# Antibody substitutions against a bacterial DUF1330 domain-containing protein

The target is a bacterial DUF1330 domain-containing protein: MSKAYWVVRVSVKDEQGYPEYLAAAGAAFKQFGAKFIVRGGKFDLMEGSARERNVVVEFKDRTTAFACYESPEYRAAKAIRQKYADADLIIIDGAAD

Our starting antibody Fv, numbered sequentially along each chain, is: VH: QVQLVQSGAEVKKPGSSVKVSCKASGGDDFLYALSWVRQAPGQGLEWMGWINDEDGKFNYAQKFQGRVIITADESSNTAYMELNSLKSEDTAVYYCAKMVWTLIRVKGPPKIQLKEIWGQGTMVTVSS VL: DIVLTQTPLSLPVSLGDQASISCRSSQSVLTSNGTIYLHWYLQKPGQSPKLLIYKVSNRQSGVPDRFSGSGSGTDFTLKISRVEAEDLGVYFCSQQTRSSPKTFGAGTKLELK

Predicted complex (target, then binder):
């Protein structure tokens, strides 16, 4: 059974407000066993375009990754995030093995 | 339970530099949006700059551009403020401060509480 | 930079009085998302500043309900319904927007007559 990932590209528009989202999202991530693989690390733009903050979150499987996103806890956090940031979020299957 | 603990008082000569540390204990992501504020004796508060994203970019007040360096060491959960080319006017208490959003678990939807935490202050005296 | 003008600079009171402190900004402090990061602090002698009110009107956890904040546009007010001895000290307002660094008012000293 392969792992699944949130791959999220973020532009923070309000740095004072964004920490409220981070705190709220913590409830959902803890509940669903989320593991940060990348959490806003330094990056180099090699081709194309990028947003300023990049995040990869690992979940045990696809069902869990979707359940986290659809949870009441994450829905509340998402509402806060959308006030303070723009984001592109995908849920993607990990490679086999 | 979150605390900000700063390094001890320093006496410096003009032209030298000072590096003040601020160690955060408790919780995750405690260095994000951490600010440095100073207060000269008998005077008001003066914001110096802050840590505003996790890619390492920092915003500084214009007065301190070119003289202040704010850094973070996430492995030790410690922020640093370095002020170069010290003058007697830089004599002040230097504070780190941070707003902390704490998750409170209650029945039903999660509840989040705000508290602002200040370090105890670090006196920096610049004298010949 | 956005200048915050506090009035009065000194406010003598008797215990039990109502107190009102004004903070006026030189320009709008409204962010593009509609938030106003206008805060109020109390600093007692020998202590770090303590947040009282954030985002105009929200009390920090543990702040008594005799403190209230209000305002809009460029004019903001902190009120204390009944002053107690522990309320004496210097009150600062502060603001921060993306287009200006964080700034503080010069302070209002709340002191006994």
């Amino acid at each position: 059974m392969s792992k699944a990932y949130w791959v999220v590209r973020v532009s923070v528009k309000d740095e004072q407000g964004y920490p409220e989202y981070l705190a709220a999202a913590g409830a959902a991530f803890k509940q669903f066993g989320a593991k940060f693989i990348v959490r806003g690390g330094k990056f180099d733009l090699m081709e194309g375009s990028a947003r300023e903050r990049n995040v990869v979150v690992e979940f045990k499987d696809r069902t869990t990754a979707f359940a986290c996103y659809e949870s009441p806890e994450y829905r509340a956090a998402k509402a806060i995030r959308q006030k303070y940031a723009d984001a592109d979020l995908i849920i993607i299957d990990g490679a086999a093995d | 339970q979150v605390q900000l603990v700063q390094s001890g008082a320093e006496v410096k000569k003009p032209g030298s530099s000072v590096k003040v540390s601020c160690k955060a204990s408790g919780g995750d992501d405690f260095l994000y949006a951490l600010s440095w504020v100073r207060q000269a004796p008998g005077q008001g508060l003066e914001w110096m700059g802050w840590i505003n994203d996790e890619d390492g970019k920092f915003n500084y007040a214009q007065k301190f551009q070119g003289r202040v360096i704010i850094t973070a060491d996430e492995s030790s959960n410690t922020a640093y403020m370095e002020l170069n080319s010290l003058k007697s006017e830089d004599t002040a208490v230097y504070y780190c401060a941070k707003m902390v959003w704490t998750l409170i678990r209650v029945k039903g939807p999660p509840k989040i509480q705000l508290k602002e935490i200040w370090g105890q202050g670090t006196m920096v005296t610049v004298s010949s | 930079d956005i200048v915050l003008t506090q009035t009065p600079l000194s406010l003598p009171v008797s215990l039990g009085d109502q107190a009102s402190i004004s903070c006026r900004s030189s320009q709008s402090v409204l962010t593009s998302n509609g938030t106003i990061y206008l805060h109020w602090y109390l600093q007692k002698p020998g202590q770090s500043p303590k947040l009282l009110i954030y985002k105009v009107s929200n009390r920090q956890s543990g702040v008594p309900d005799r403190f209230s904040g209000s305002g809009s546009g460029t004019d903001f007010t902190l009120k204390i319904s009944r002053v107690e001895a522990e309320d004496l000290g210097v009150y600062f307002c502060s603001q921060q927007t993306r287009s200006s660094p964080k700034t503080f008012g010069a302070g209002t000293k709340l002191e006994l007559k």

Nothing here has been measured; every structure and every effect on binding is a computer prediction.

## Heavy D29I + light T35A

We begin with heavy D29, in CDR-H1, which forms a salt bridge with target R39, and light T35, in CDR-L1, which grazes target K83 and Y84. The pair leaves us a far weaker predicted binder, with no reliable placement on the target. Losing the bridge may matter, but we cannot separate the substitutions.

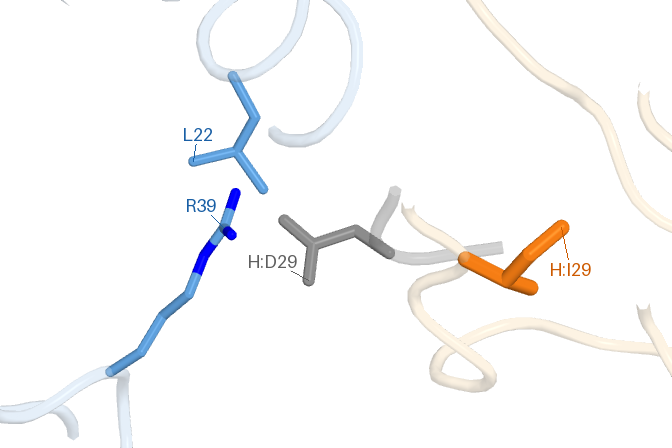
Heavy D29I near target L22 and R39, with the old side chain gray, the new one orange and target residues blue. Only one of the repeated predictions is pictured each time, with dashes for its possible hydrogen bonds; some don't hold up in repeat predictions, and the text doesn't count them.

## Heavy Y32F + light R98L

Heavy Y32, in CDR-H1, rests against target Y18 and P19. Light R98, in CDR-L3, holds target K13 and pairs with E15. Once both are changed, the predicted interaction is roughly preserved. The binder shifts, F32 meeting target P19 and L22, and L98 meeting D14. New contacts from heavy F30 and E54 to target R39 may offset the lost salt bridges of light R98 and heavy D29.

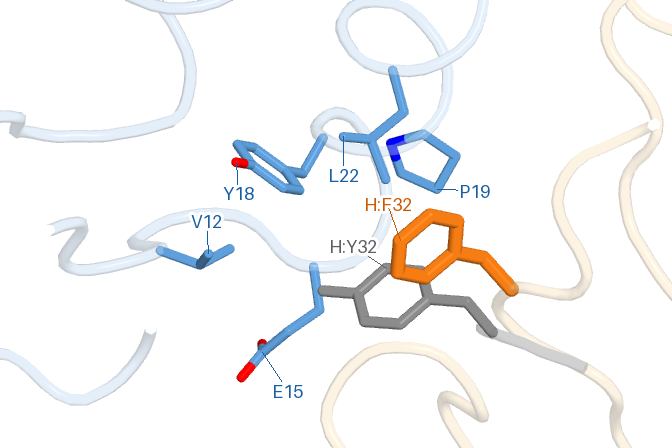
Heavy Y32F beside target Y18, P19 and L22.

## Heavy I112V + light Q96H

Heavy I112, in CDR-H3, lies against A23 and A24 on a target helix, while light Q96, in CDR-L3, makes a backbone hydrogen bond with target Q16. This variant is predicted to bind more strongly and becomes our baseline. H96 keeps that bond, V112 adds target E20, and heavy P110 reaches target A27. Perhaps the smaller valine lets the loop settle closer, though either substitution could be responsible.

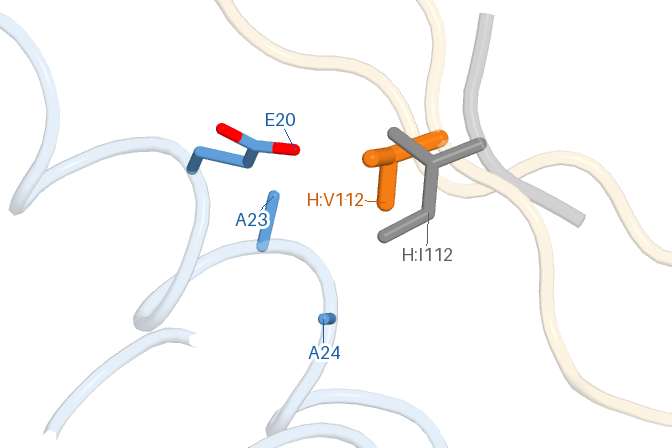
Heavy I112V beside target E20, A23 and A24.

## Heavy G56R + heavy P110L

G56, in CDR-H2, has no lasting hold on the target; P110, in CDR-H3, touches target A27 and E73. This form is predicted to perform worse than the baseline. R56 finds no partner, L110 only brushes E73, and heavy V112 loses target A23. Glycine and proline both shape loops, so either replacement might disturb the fit.

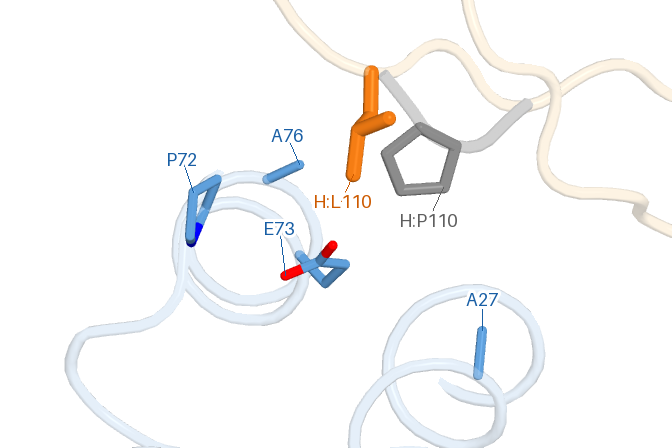
Heavy P110L near target A27 and E73.

## Heavy Y32K + heavy W50Y

Y32 now touches target E15 and P19, and W50, in CDR-H2, covers target E15 and Q16. The pair leaves a predicted binder about as good as the baseline. K32 is disengaged and Y50 skims E15, but heavy N52 gains a hydrogen bond to that glutamate, possibly compensating.

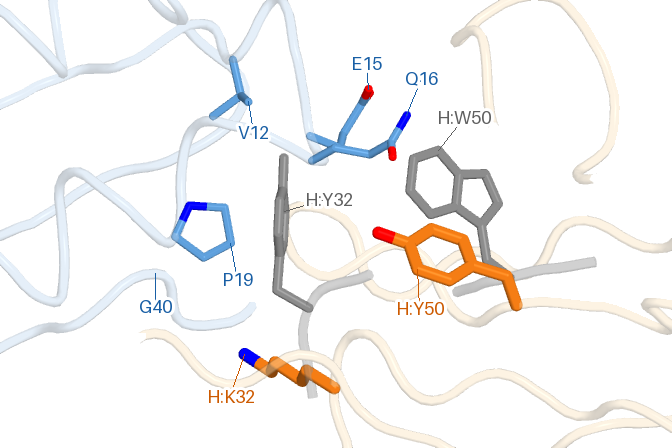
Heavy Y32K + heavy W50Y near target E15, Q16 and P19.

## Light R98W

Remember that R98 hydrogen-bonds to the backbone of target K13 and pairs with E15. With tryptophan here, the predicted interaction is undermined. W98 lies against K13 and D14 without either polar bond, and heavy P110 loses target A27. Since leucine was tolerated in a pair, the bulky ring may matter as much as the missing charge.

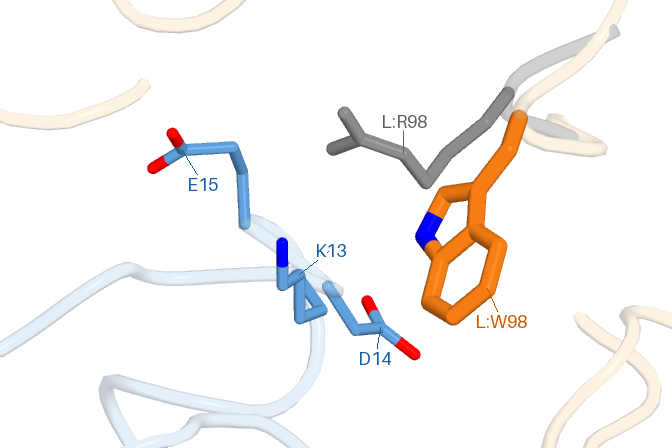
Light R98W beside target K13, D14 and E15.

## Heavy W50R + heavy L103Y

W50 covers target E15 and Q16, while L103, in CDR-H3, meets target A27. We expect this variant to bind far less strongly than the baseline. No trustworthy arrangement emerges, so we have no contacts to explain why.

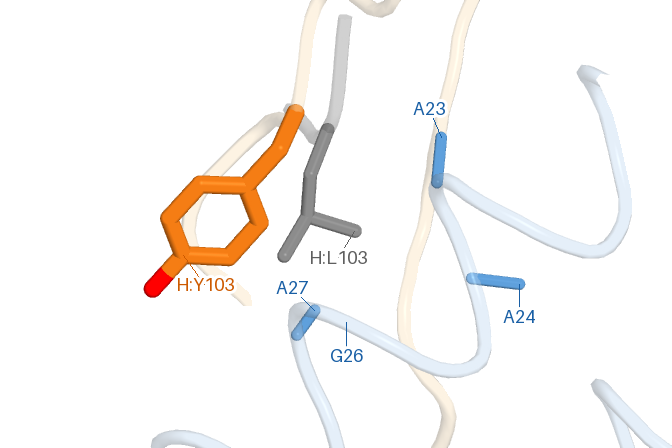
Heavy L103Y near target A23, A24 and A27.

## Heavy F30M + light N33Y

Heavy F30, in CDR-H1, has no regular partner. Light N33, in CDR-L1, hydrogen-bonds to target D14 and touches K83 and Y84. The new form is predicted to perform on a par with the baseline. M30 stays unengaged, and Y33 keeps all those interactions, presumably because its hydroxyl can stand in for the amide.

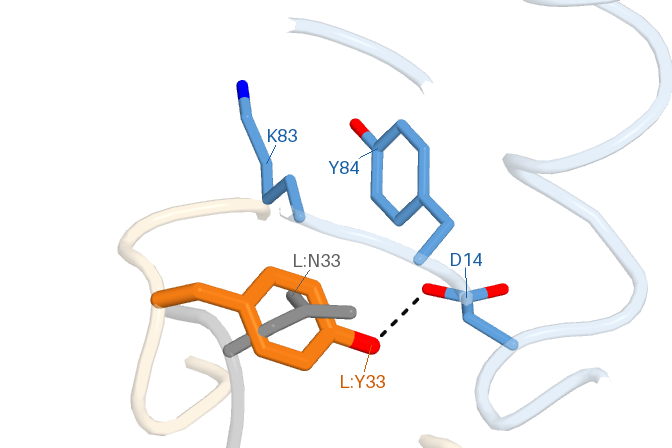
Light N33Y among target D14, K83 and Y84.

## Heavy P110R

We return to P110, sitting against target A27 and E73. Arginine leaves a far weaker predicted binder. Despite the nearby glutamate, R110 makes no persistent contact, and heavy V112 loses target A23. A long, charged side chain seems poorly suited to this spot.

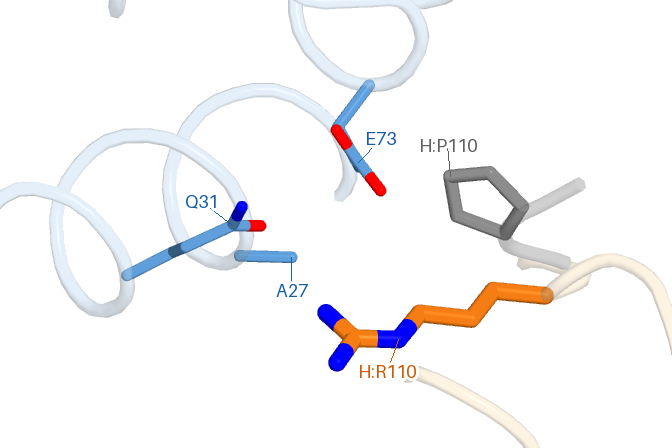
Heavy P110R near target A27, Q31 and E73.

## Heavy Y32N + light N33E

Heavy Y32 touches target E15 and P19; light N33 links target D14 with K83 and Y84. Once both are replaced, the modelled interaction weakens. N32 disengages, while E33 moves against target K13 and brings its negative charge close to D14. That repulsion is the likelier culprit, since heavy Y32K also disengaged without apparent cost.

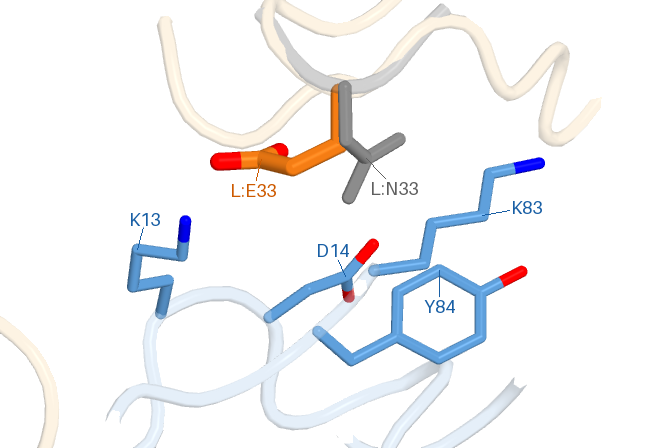
Light N33E near target K13, D14, K83 and Y84.

## Heavy F30L + heavy P110L

Again, F30 lacks a partner and P110 meets target A27 and E73. This variant is predicted to bind about as strongly as the baseline. L30 remains unengaged, but L110 finds target A24 and A76, as heavy V112 loses A23 and A24. So leucine can be accommodated at 110, apparently depending on the accompanying substitution.

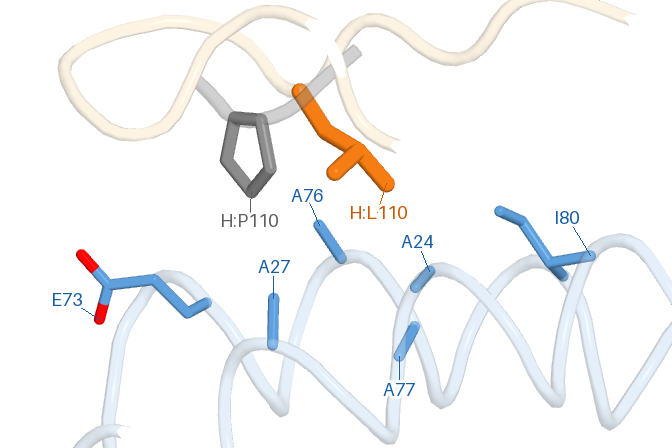
Heavy P110L near target A24, A27, E73 and A76.

## Heavy D55L

D55, in CDR-H2, makes no consistent contact with the target. The leucine form is predicted to perform better, and we carry it forward. The binder shifts, L55 nestles among target V12, E15, Y18 and R53, and heavy E54 gains a salt bridge to target R39. Leucine probably buries nonpolar surface that a charged aspartate could not, and this round isolates the substitution.

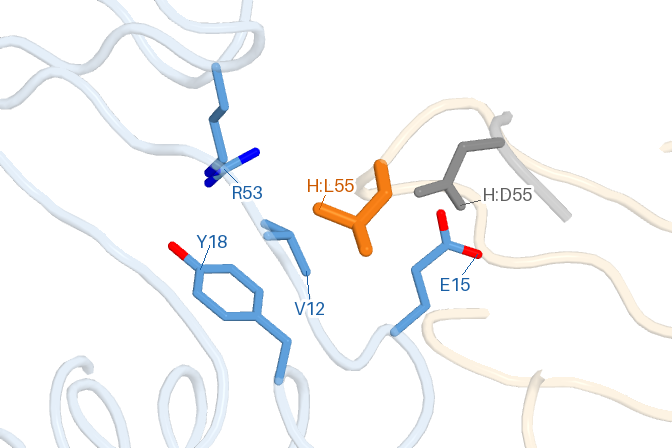
Heavy D55L among target V12, E15, Y18 and R53, with the old binder laid onto the new pose.

## Light Y37G + light K55Y

Y37, in CDR-L1, touches target Q16 and hydrogen-bonds to D14 and the G17 backbone. K55, in CDR-L2, pairs with target E20 and hydrogen-bonds to Y84. These substitutions leave a weaker predicted binder. G37 reaches nothing, Y55 just grazes Y84, and light N33 loses its bond to D14. Dismantling this polar network plausibly explains the decline.

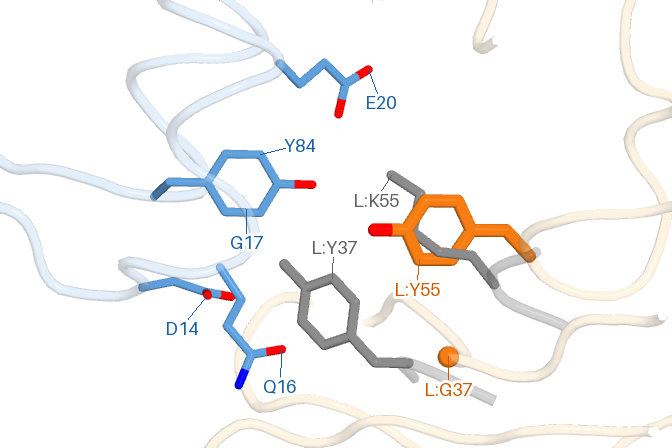
Light Y37G + light K55Y near target D14, Q16, G17, E20 and Y84.

## Heavy Y32F + heavy R105K

In this baseline Y32 has no stable partner, while R105, in CDR-H3, hydrogen-bonds to target Q31. After both substitutions, the predicted interaction is essentially preserved. F32 brushes target P19 and K105 lets go, suggesting that the Q31 bond contributes little.

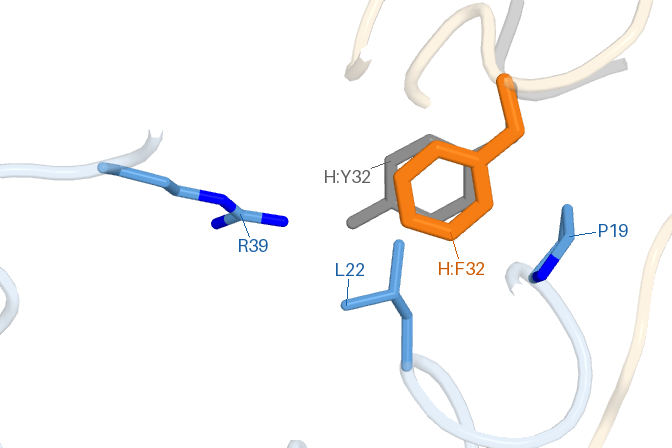
Heavy Y32F near target P19, L22 and R39.

## Heavy L31D + light Y37R

Heavy L31, in CDR-H1, does not engage the target; light Y37 holds target D14, Q16 and G17. This variant is expected to bind more strongly and becomes the baseline. R37 forms a salt bridge with D14 and still touches Q16, which gains a hydrogen bond from light H96. Charge pairing is the likely reason, although the unengaged D31 could help indirectly.

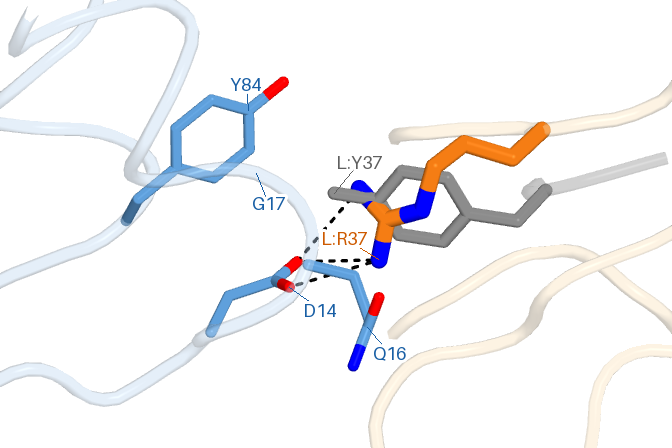
Light Y37R beside target D14, Q16 and G17.

## Heavy L103A + light N33L

Heavy L103 now spans target A24, A27 and E73, and light N33 still bonds to target D14 beside K83 and Y84. This form is predicted to perform worse than the baseline. A103 only skims target A23 and A27, while L33 meets K13 and D14 with no hydrogen bond. Lost helix coverage and lost polar bonding could both contribute.

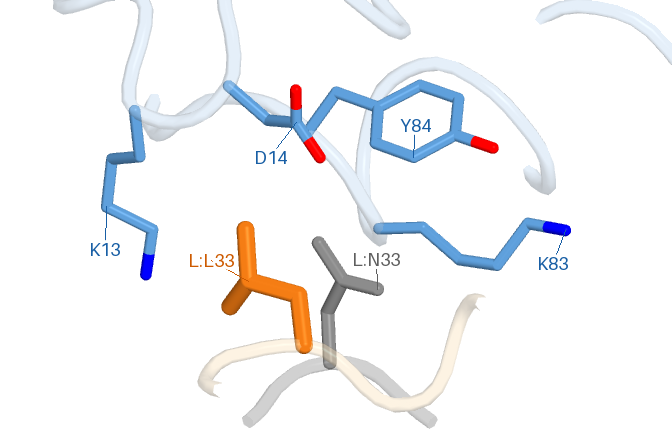
Light N33L near target K13, D14, K83 and Y84.

## Heavy L55P + heavy L103V

L55 rests against target Y18 and R53, and L103 against target A24, A27 and E73. The pair leaves a far weaker predicted binder. V103 keeps both alanines, but P55 scarcely reaches target G40, and heavy E54 loses its R39 salt bridge and its backbone bond with R53. I suspect proline distorts CDR-H2, though valine may share the blame.

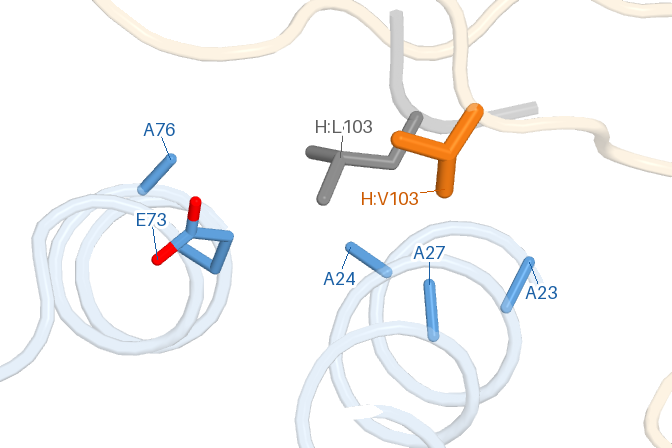
Heavy L103V near target A24, A27 and E73.

## What this target wants

Our best design carries heavy L31D + D55L + I112V and light Y37R + Q96H, and is predicted to bind far better than the start, with a confidently modelled interface.

Here is its sequence: VH: QVQLVQSGAEVKKPGSSVKVSCKASGGDDFDYALSWVRQAPGQGLEWMGWINDELGKFNYAQKFQGRVIITADESSNTAYMELNSLKSEDTAVYYCAKMVWTLIRVKGPPKVQLKEIWGQGTMVTVSS VL: DIVLTQTPLSLPVSLGDQASISCRSSQSVLTSNGTIRLHWYLQKPGQSPKLLIYKVSNRQSGVPDRFSGSGSGTDFTLKISRVEAEDLGVYFCSQHTRSSPKTFGAGTKLELK

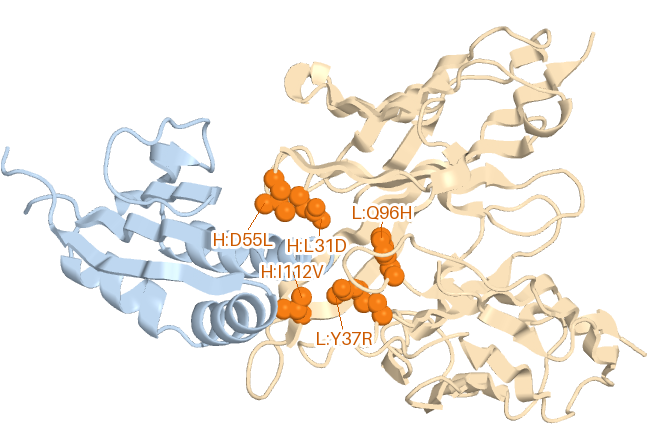
The final complex, with the target pale blue, the binder pale orange and side chains that differ from the start as orange spheres.

So what do the predictions favor? On the heavy chain, they favor leucine at 55 against target Y18 and R53, our one isolated gain, beside an acidic E54 that pairs with target R39 and R53. Against the target's alanine-rich helices, they favor modest nonpolar side chains: L103, P110 and V112.

On the light chain, they favor polar partners: arginine at 37 and a hydrogen-bond donor at 33 for target D14, histidine at 96 for target Q16, and lysine at 55 for target E20. Much of that evidence comes from paired substitutions.

Heavy 30 and 32 look forgiving. The predictions argue against arginine at heavy 110 and tryptophan at light 98 and, less cleanly, against proline at heavy 55, shrinking heavy 103, stripping light 37, or placing an acid beside target D14.